The target was a group 1 truncated hemoglobin from Actinomycetes.

Target sequence: MDPTLYDALGGREAIGAAVDGLYGRLLTDPETGPVFEGIDMPRLRNHMISFLAAALGSDLVYAGRDMGDAHAGLHITDRMFDRTAAHLEAVLAQLSVPEALVERVLITIAPLRAAIVHGNALV

Starting minibinder sequence: SSEEVREIMMRALDLLDELARQGKSLEEIFEAAREFIERAAEREGLSEEDRRRLALFYITQVLVAALAPQ

Structure prediction before any mutation:
Amino acid sequence: MDPTLYDALGGREAIGAAVDGLYGRLLTDPETGPVFEGIDMPRLRNHMISFLAAALGSDLVYAGRDMGDAHAGLHITDRMFDRTAAHLEAVLAQLSVPEALVERVLITIAPLRAAIVHGNALV
Amino acid sequence: SSEEVREIMMRALDLLDELARQGKSLEEIFEAAREFIERAAEREGLSEEDRRRLALFYITQVLVAALAPQ
Repeated sequence: MDPTLYDALGGREAIGAAVDGLYGRLLTDPETGPVFEGIDMPRLRNHMISFLAAALGSDLVYAGRDMGDAHAGLHITDRMFDRTAAHLEAVLAQLSVPEALVERVLITIAPLRAAIVHGNALV
Repeated sequence: SSEEVREIMMRALDLLDELARQGKSLEEIFEAAREFIERAAEREGLSEEDRRRLALFYITQVLVAALAPQ
């Protein structure tokens, strides 16, 4: 069983810091900032902390979905995924997460690209 | 519009939270959230730019969930 960011940093408070950092970076990035303009950040933060606490014991499974129109609805691209993942990586570095653990997080999220983006680069 | 996008995001957060309280798996939660967001974007006739905003929001939620232990 590999250690996670949650385990390495002491639970809910560490996750909160990562969430705060991630949204801070997304807000200042010209490509992503408008997405979150006007969002109730305290509510978003509390939701994410509670969500992660409730999700303990669940597996994040690669879920290829081939239901036609669903892929066209959001136009998710590799660029969007990569930009968000880069922000997450930067936040973990800012929090002094050991480089080996950061690498494990990135390995964990890599399969999600296929599930989320899968052939949607047309947009 | 920005207001429509924000409303969809907030409702998606409520859905995520409700499904998590029901004990759903992360796969089930994010499948439902994606479907909700995609149907809402289609129903409102959102622009390509607004759809990109929802996509970035969705990706963000998935990546934060990936911080959870397995």

All structures and outcomes were computed predictions rather than measurements.

The first mutant was R52P+L63I+P69S, all in the binder's third helix. R52 had contacted target M80, L63 had lain against target F81, T84, A85 and I109, and P69 had touched target Y6 and L56. Predicted binding deteriorated relative to the starting sequence, which remained the working design. The mutant could not be placed reliably on the target. Proline at position 52 may have disturbed the helix, but its effect was not isolated.

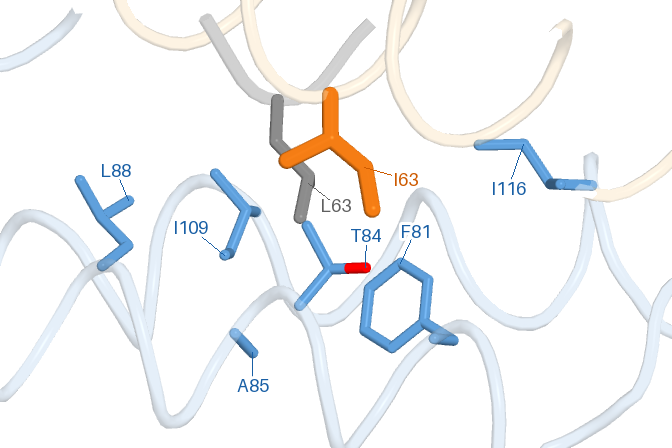
The L63I edit, with the old side chain in gray, the new one in orange, and target residues including F81, T84, A85 and I109 in blue. Here and below, any dashes link polar atoms that lie close in one sampled model; some don't hold up in repeat predictions, and the text doesn't count them.

E35D shortened an acidic side chain in the binder's second helix that had made no consistent contact with the target. For this mutant, the predicted strength of binding stayed about the same, and the edit was not retained. D35 likewise had no lasting partner, so a change that preserved the charge probably mattered little here.

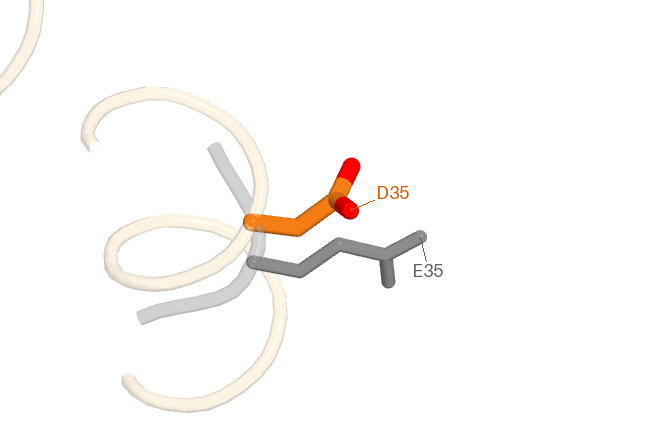
The E35D edit, with no target residue near enough to be drawn.

D14E+D17E+R52Q lengthened two acids in the binder's first helix and removed a charge from the third. D14 had formed a salt bridge with target R43, while D17 and R52 had touched target H47 and M80, respectively. Following these edits, the modelled complex was more stable, and the mutant became the working design. E14 kept the salt bridge and Q52 the M80 contact, while E17 hydrogen-bonded to target H47 and reached target S50. Glutamate's extra reach at position 17 plausibly helped, although any of the edits could have contributed.

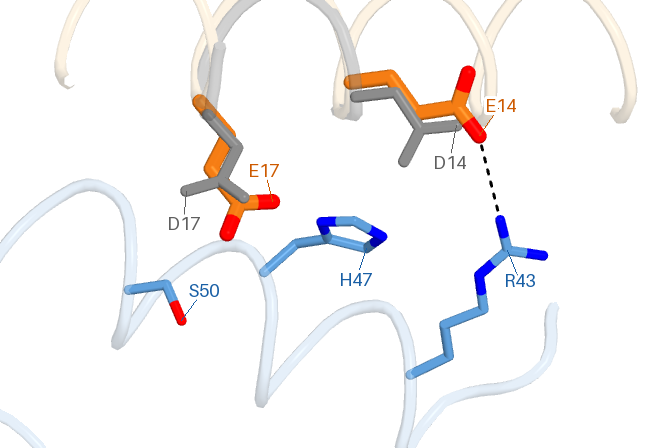
The D17E and D14E edits beside target R43, H47 and S50.

Q70V replaced the binder's terminal glutamine, which had rested against target L5 and V105 and hydrogen-bonded to target T108. Binding after Q70V was predicted to be weaker, and glutamine was kept. V70 touched the same residues and made a backbone hydrogen bond with target L5, but the bond to T108 disappeared and binder A68 left target A55. A branched, nonpolar side chain may have suited this chain end less well than an amide.

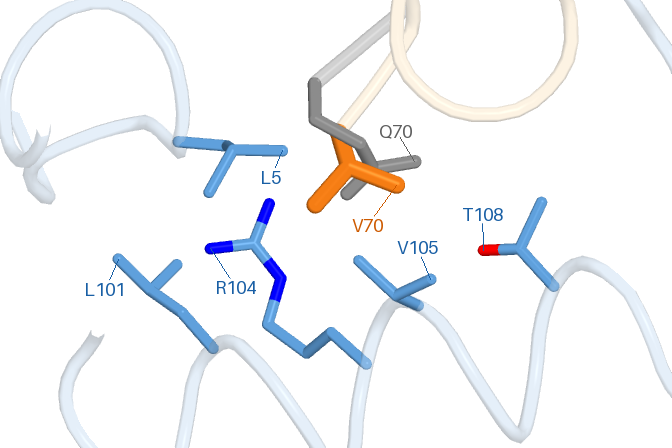
The Q70V edit near target L5, V105 and T108.

R51N+A66Y+Q70N altered the binder's third helix and terminus. R51 had hydrogen-bonded to the backbone of target G73, A66 had only grazed target L60, T108 and I109, and Q70 had engaged target L5, V105 and T108. Computed binding deteriorated sharply against the working design, which was retained. The binder shifted: Y66 met target L112, N51 merely brushed target L74, and N70 had no persistent contact. The bulk of tyrosine and the lost hydrogen bonds were both plausible causes.

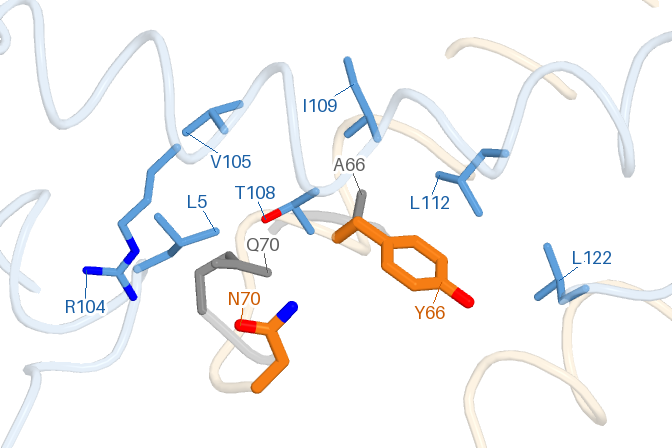
The Q70N and A66Y edits with target L5, V105, T108, I109 and L112.

L26N+E27L+F30V changed the start of the second helix. Binder L26 had contacted target F51, S58 and L60, E27 had touched target Y62, and F30 had leaned on target F51. For this mutant, the expected strength of binding fell greatly, and it was set aside. N26 made only glancing contacts, L27 met target L60 and A63, and V30 touched target L60. Binder A20 also lost target F51, suggesting that the hydrophobic cluster around that ring had come apart.

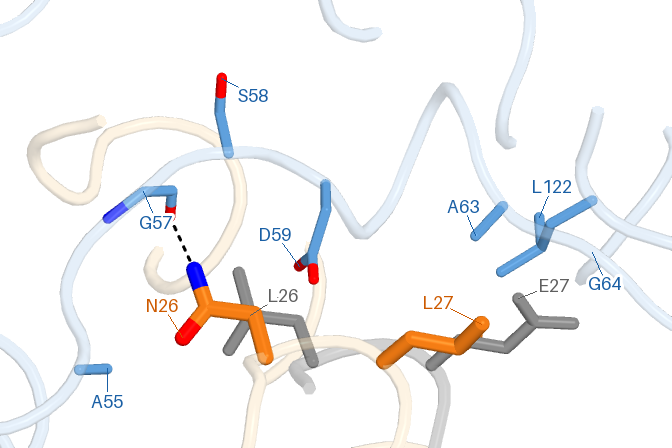
The L26N and E27L edits near target A55, G57, S58, D59 and A63.

R51Q+L54K+Y58F lay along the binder's third helix. R51 had bonded to the backbone of target G73, L54 had lightly touched target L74, and Y58 had sat against target I76 and I116. Following these edits, the complex was predicted to be far less stable, and none was kept. No dependable binding arrangement emerged. Placing a charged lysine beside a nonpolar patch may have been costly, as may losing the arginine's hydrogen bond or the tyrosine's hydroxyl.

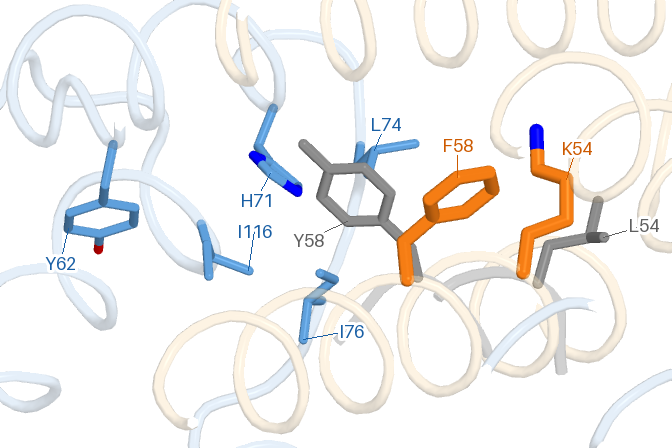
The Y58F and L54K edits with target Y62, H71, L74, I76 and I116.

M10Q+Q52A+T60P spanned the binder's first and third helices. M10 had contacted target R43, Q52 target M80, and T60 target Y23 and L26. Predicted binding after these edits was much weaker, so the working design stood. The mutant's position was too uncertain to assign contacts. Proline lacks the backbone hydrogen needed for helical bonding and probably distorted the middle of the third helix, though the other edits could not be excluded.

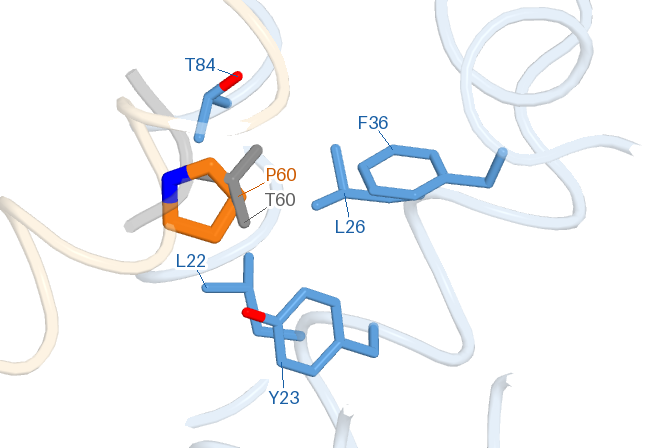
The T60P edit among target L22, Y23, L26, F36 and T84.

E17H+L63M+A68L involved the same two helices. Binder E17 had hydrogen-bonded to target H47 and touched target S50, L63 had occupied the pocket by target F81 and I109, and A68 had touched target A55. Modelled binding declined, and the edits were dropped. H17 kept the S50 contact without the hydrogen bond, M63 retained leucine's partners, and L68 met target L52 and L56. Binder Q70 lost target L5 and V105. The missing bond or a displaced terminus could have outweighed the new packing.

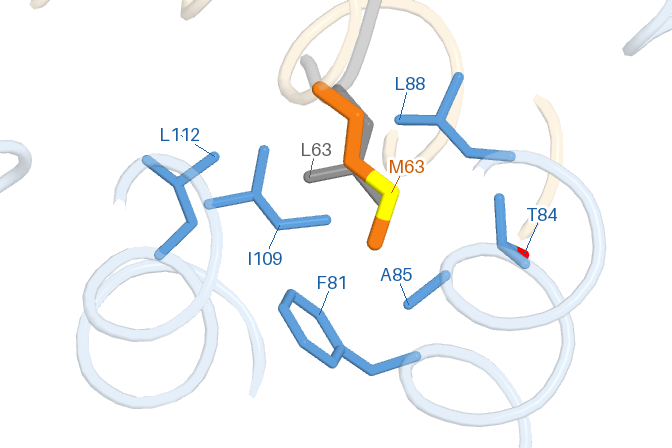
The L63M edit among target F81, T84, A85, L88, I109 and L112.

In the binder's third helix, E48T+I59Y+A65W replaced a glutamate hydrogen-bonded to target H75, an isoleucine contacting target I76, M80, F81 and T84, and an alanine against target F51. The predicted strength of binding dropped steeply, and the mutant was discarded. T48 lost its partner, Y59 lay against target I76 and I116, and W65 remained on F51. Binder R34 also lost its hydrogen bond to the backbone of target I116. The two large aromatic side chains may have crowded a closely fitted helix.

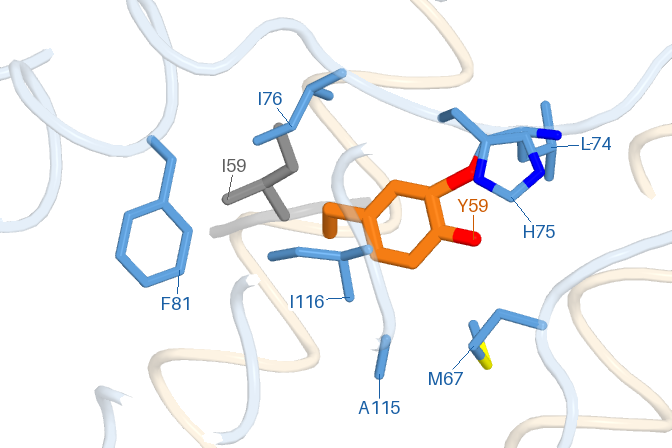
The I59Y edit near target M67, L74, I76, F81 and I116.

E27G+T60A+Q70N shortened three binder side chains. E27 had touched target Y62, T60 target Y23 and L26, and Q70 target L5, V105 and T108. Following these edits, the computed complex was about equally stable, and the working design was unchanged. G27 formed a backbone hydrogen bond with target V61, A60 kept Y23, and N70 moved to skim the target loop at G57 to D59. New contacts, including binder F57 with target F36, may have offset the losses.

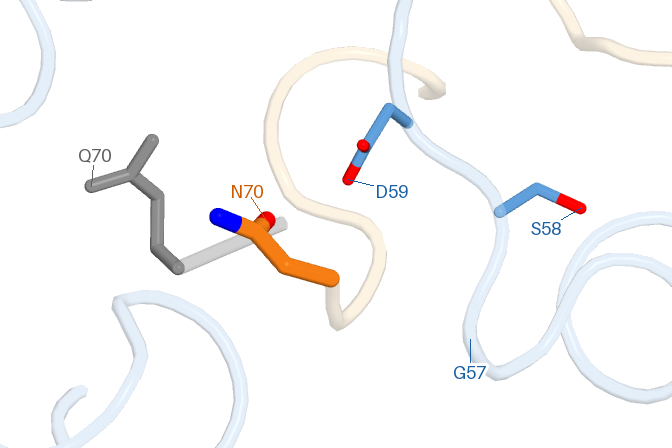
The Q70N edit near target G57, S58 and D59, with the old binder laid onto the new pose.

L13A+I59V+P69S edited the binder's first and third helices. L13 had contacted target L44 and H47, I59 target I76, M80, F81 and T84, and P69 had by then only grazed target S58 to L60. Binding after these edits was predicted to be stronger, and all were carried forward. A13 kept H47, V59 kept all its partners but F81, and S69 settled against target L60. Binder E14 gained target H47 and binder R34 gained target M67, although binder Y58 lost target I116. Smaller side chains may have let the helices seat better, but no single edit could be credited.

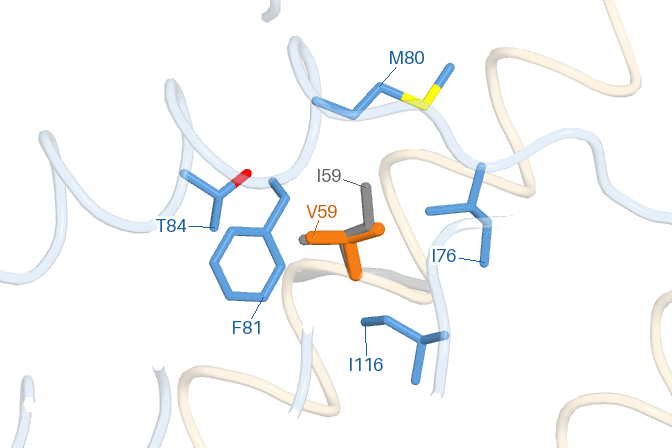
The I59V edit beside target I76, M80, F81, T84 and I116.

Q52S shortened a glutamine early in the binder's third helix that had rested on target M80. Predicted binding held roughly steady against the working design, and Q52 was retained. S52 scarcely reached M80, and binder R34 lost target M67, suggesting that neither contact contributed much.

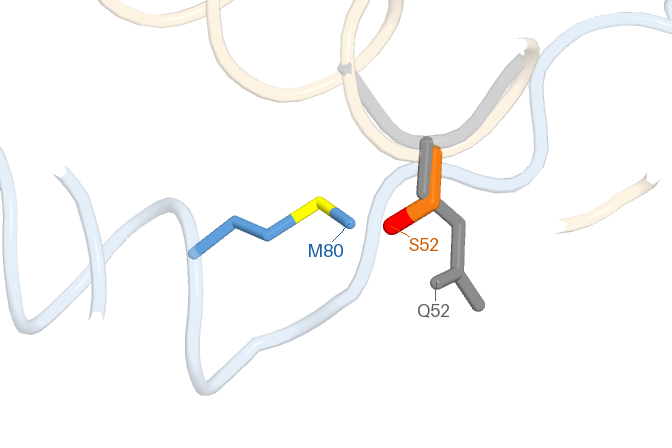
The Q52S edit beside target M80.

A65M enlarged a residue late in the binder's third helix that had touched target F51 and L60. For this mutant, the modelled strength of binding decreased, and the edit was rejected. M65 contacted target F51, L52 and A55, but binder A68 lost target A55 and binder Q70 lost target L5 and R104. The longer side chain probably took up room that the end of the helix needed.

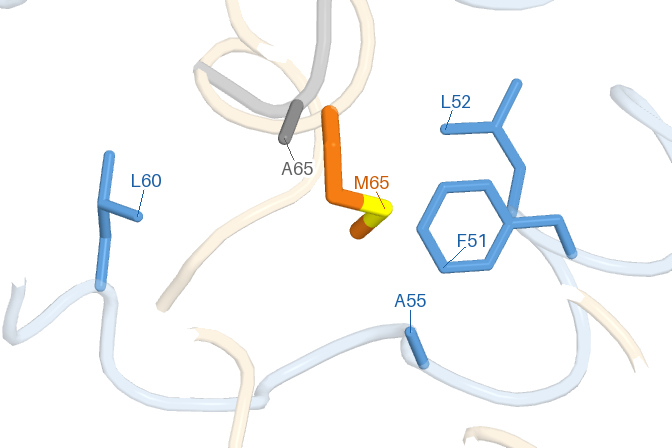
The A65M edit with target F51, L52, A55 and L60.

R53V replaced a third-helix arginine of the binder that had lain against target V35 and hydrogen-bonded to the backbone of target V35 and E37. Following R53V, the predicted complex was much less stable, and arginine was kept. V53 still touched V35 but made neither bond. This single edit suggested that arginine anchored the binder at the end of a target helix, although valine's lower helix propensity may also have counted.

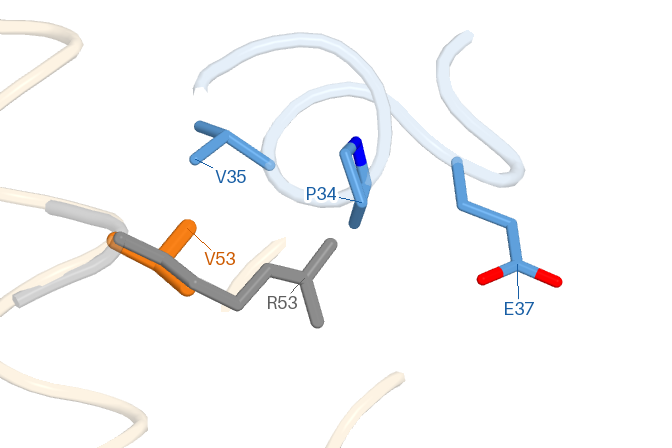
The R53V edit near target P34, V35 and E37.

A65G removed the binder methyl group that had contacted target F51 and L60. Computed binding after A65G was stronger, and the edit was adopted. G65 only brushed target F51 and L52, while binder L16, E17 and F57 gained target M48, F51 and F36, respectively. Some contacts were lost, including binder F30 with target F51. Glycine usually destabilizes helices, but together with the methionine result, this suggested a tight site where less bulk allowed better packing nearby.

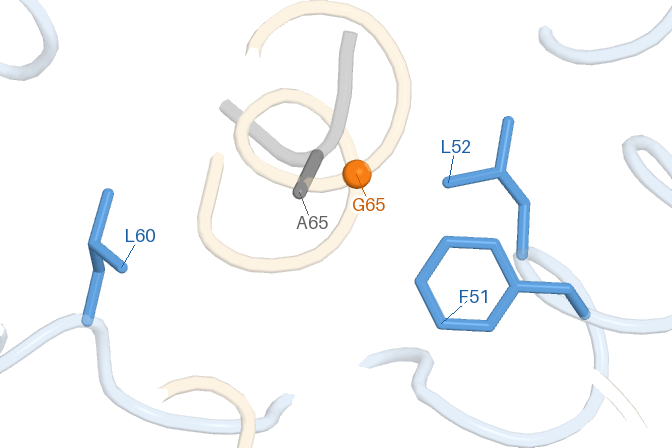
The A65G edit beside target F51, L52 and L60.

This last mutant was the best design overall. It carried L13A+D14E+D17E+R52Q+I59V+A65G+P69S, had a confidently modelled interface, and was predicted to bind far better than the starting design.

Final sequence: SSEEVREIMMRAAELLEELARQGKSLEEIFEAAREFIERAAEREGLSEEDRQRLALFYVTQVLVGALASQ

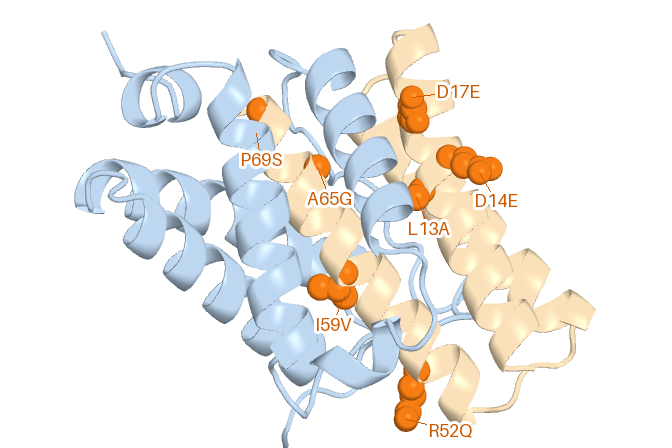
The final complex, with the target in pale blue, the binder in pale orange, and side chains that differ from the start as orange spheres.

Overall, the predictions favored an unbroken third helix with moderately sized hydrophobic side chains: binder L56 against target T32 and V35, V59 against target M80 and T84, L63 against target F81 and I109, V64 against target M48 and L52, and L67 against target L5 and L88. Nonpolar binder residues, including L16, A20, L26 and I29, surrounded target F51. Among polar contacts, binder R53 bonding to the target backbone had the clearest support, and glutamine was preferred to valine at binder position 70. Evidence for binder E14 and E17 facing target R43 and H47, and for R51 reaching target G73, came only from combined edits.

The predictions also favored glycine at binder position 65 and, as a group, small residues at 13, 59 and 69, while positions 35 and 52 tolerated the single edits tried. They disfavored bulk at 65 and loss of the arginine at 53. Less directly, they argued against proline early or midway in the third helix, aromatic residues at 59 or 66, lysine at 54, and thinning the hydrophobic cover over target F51.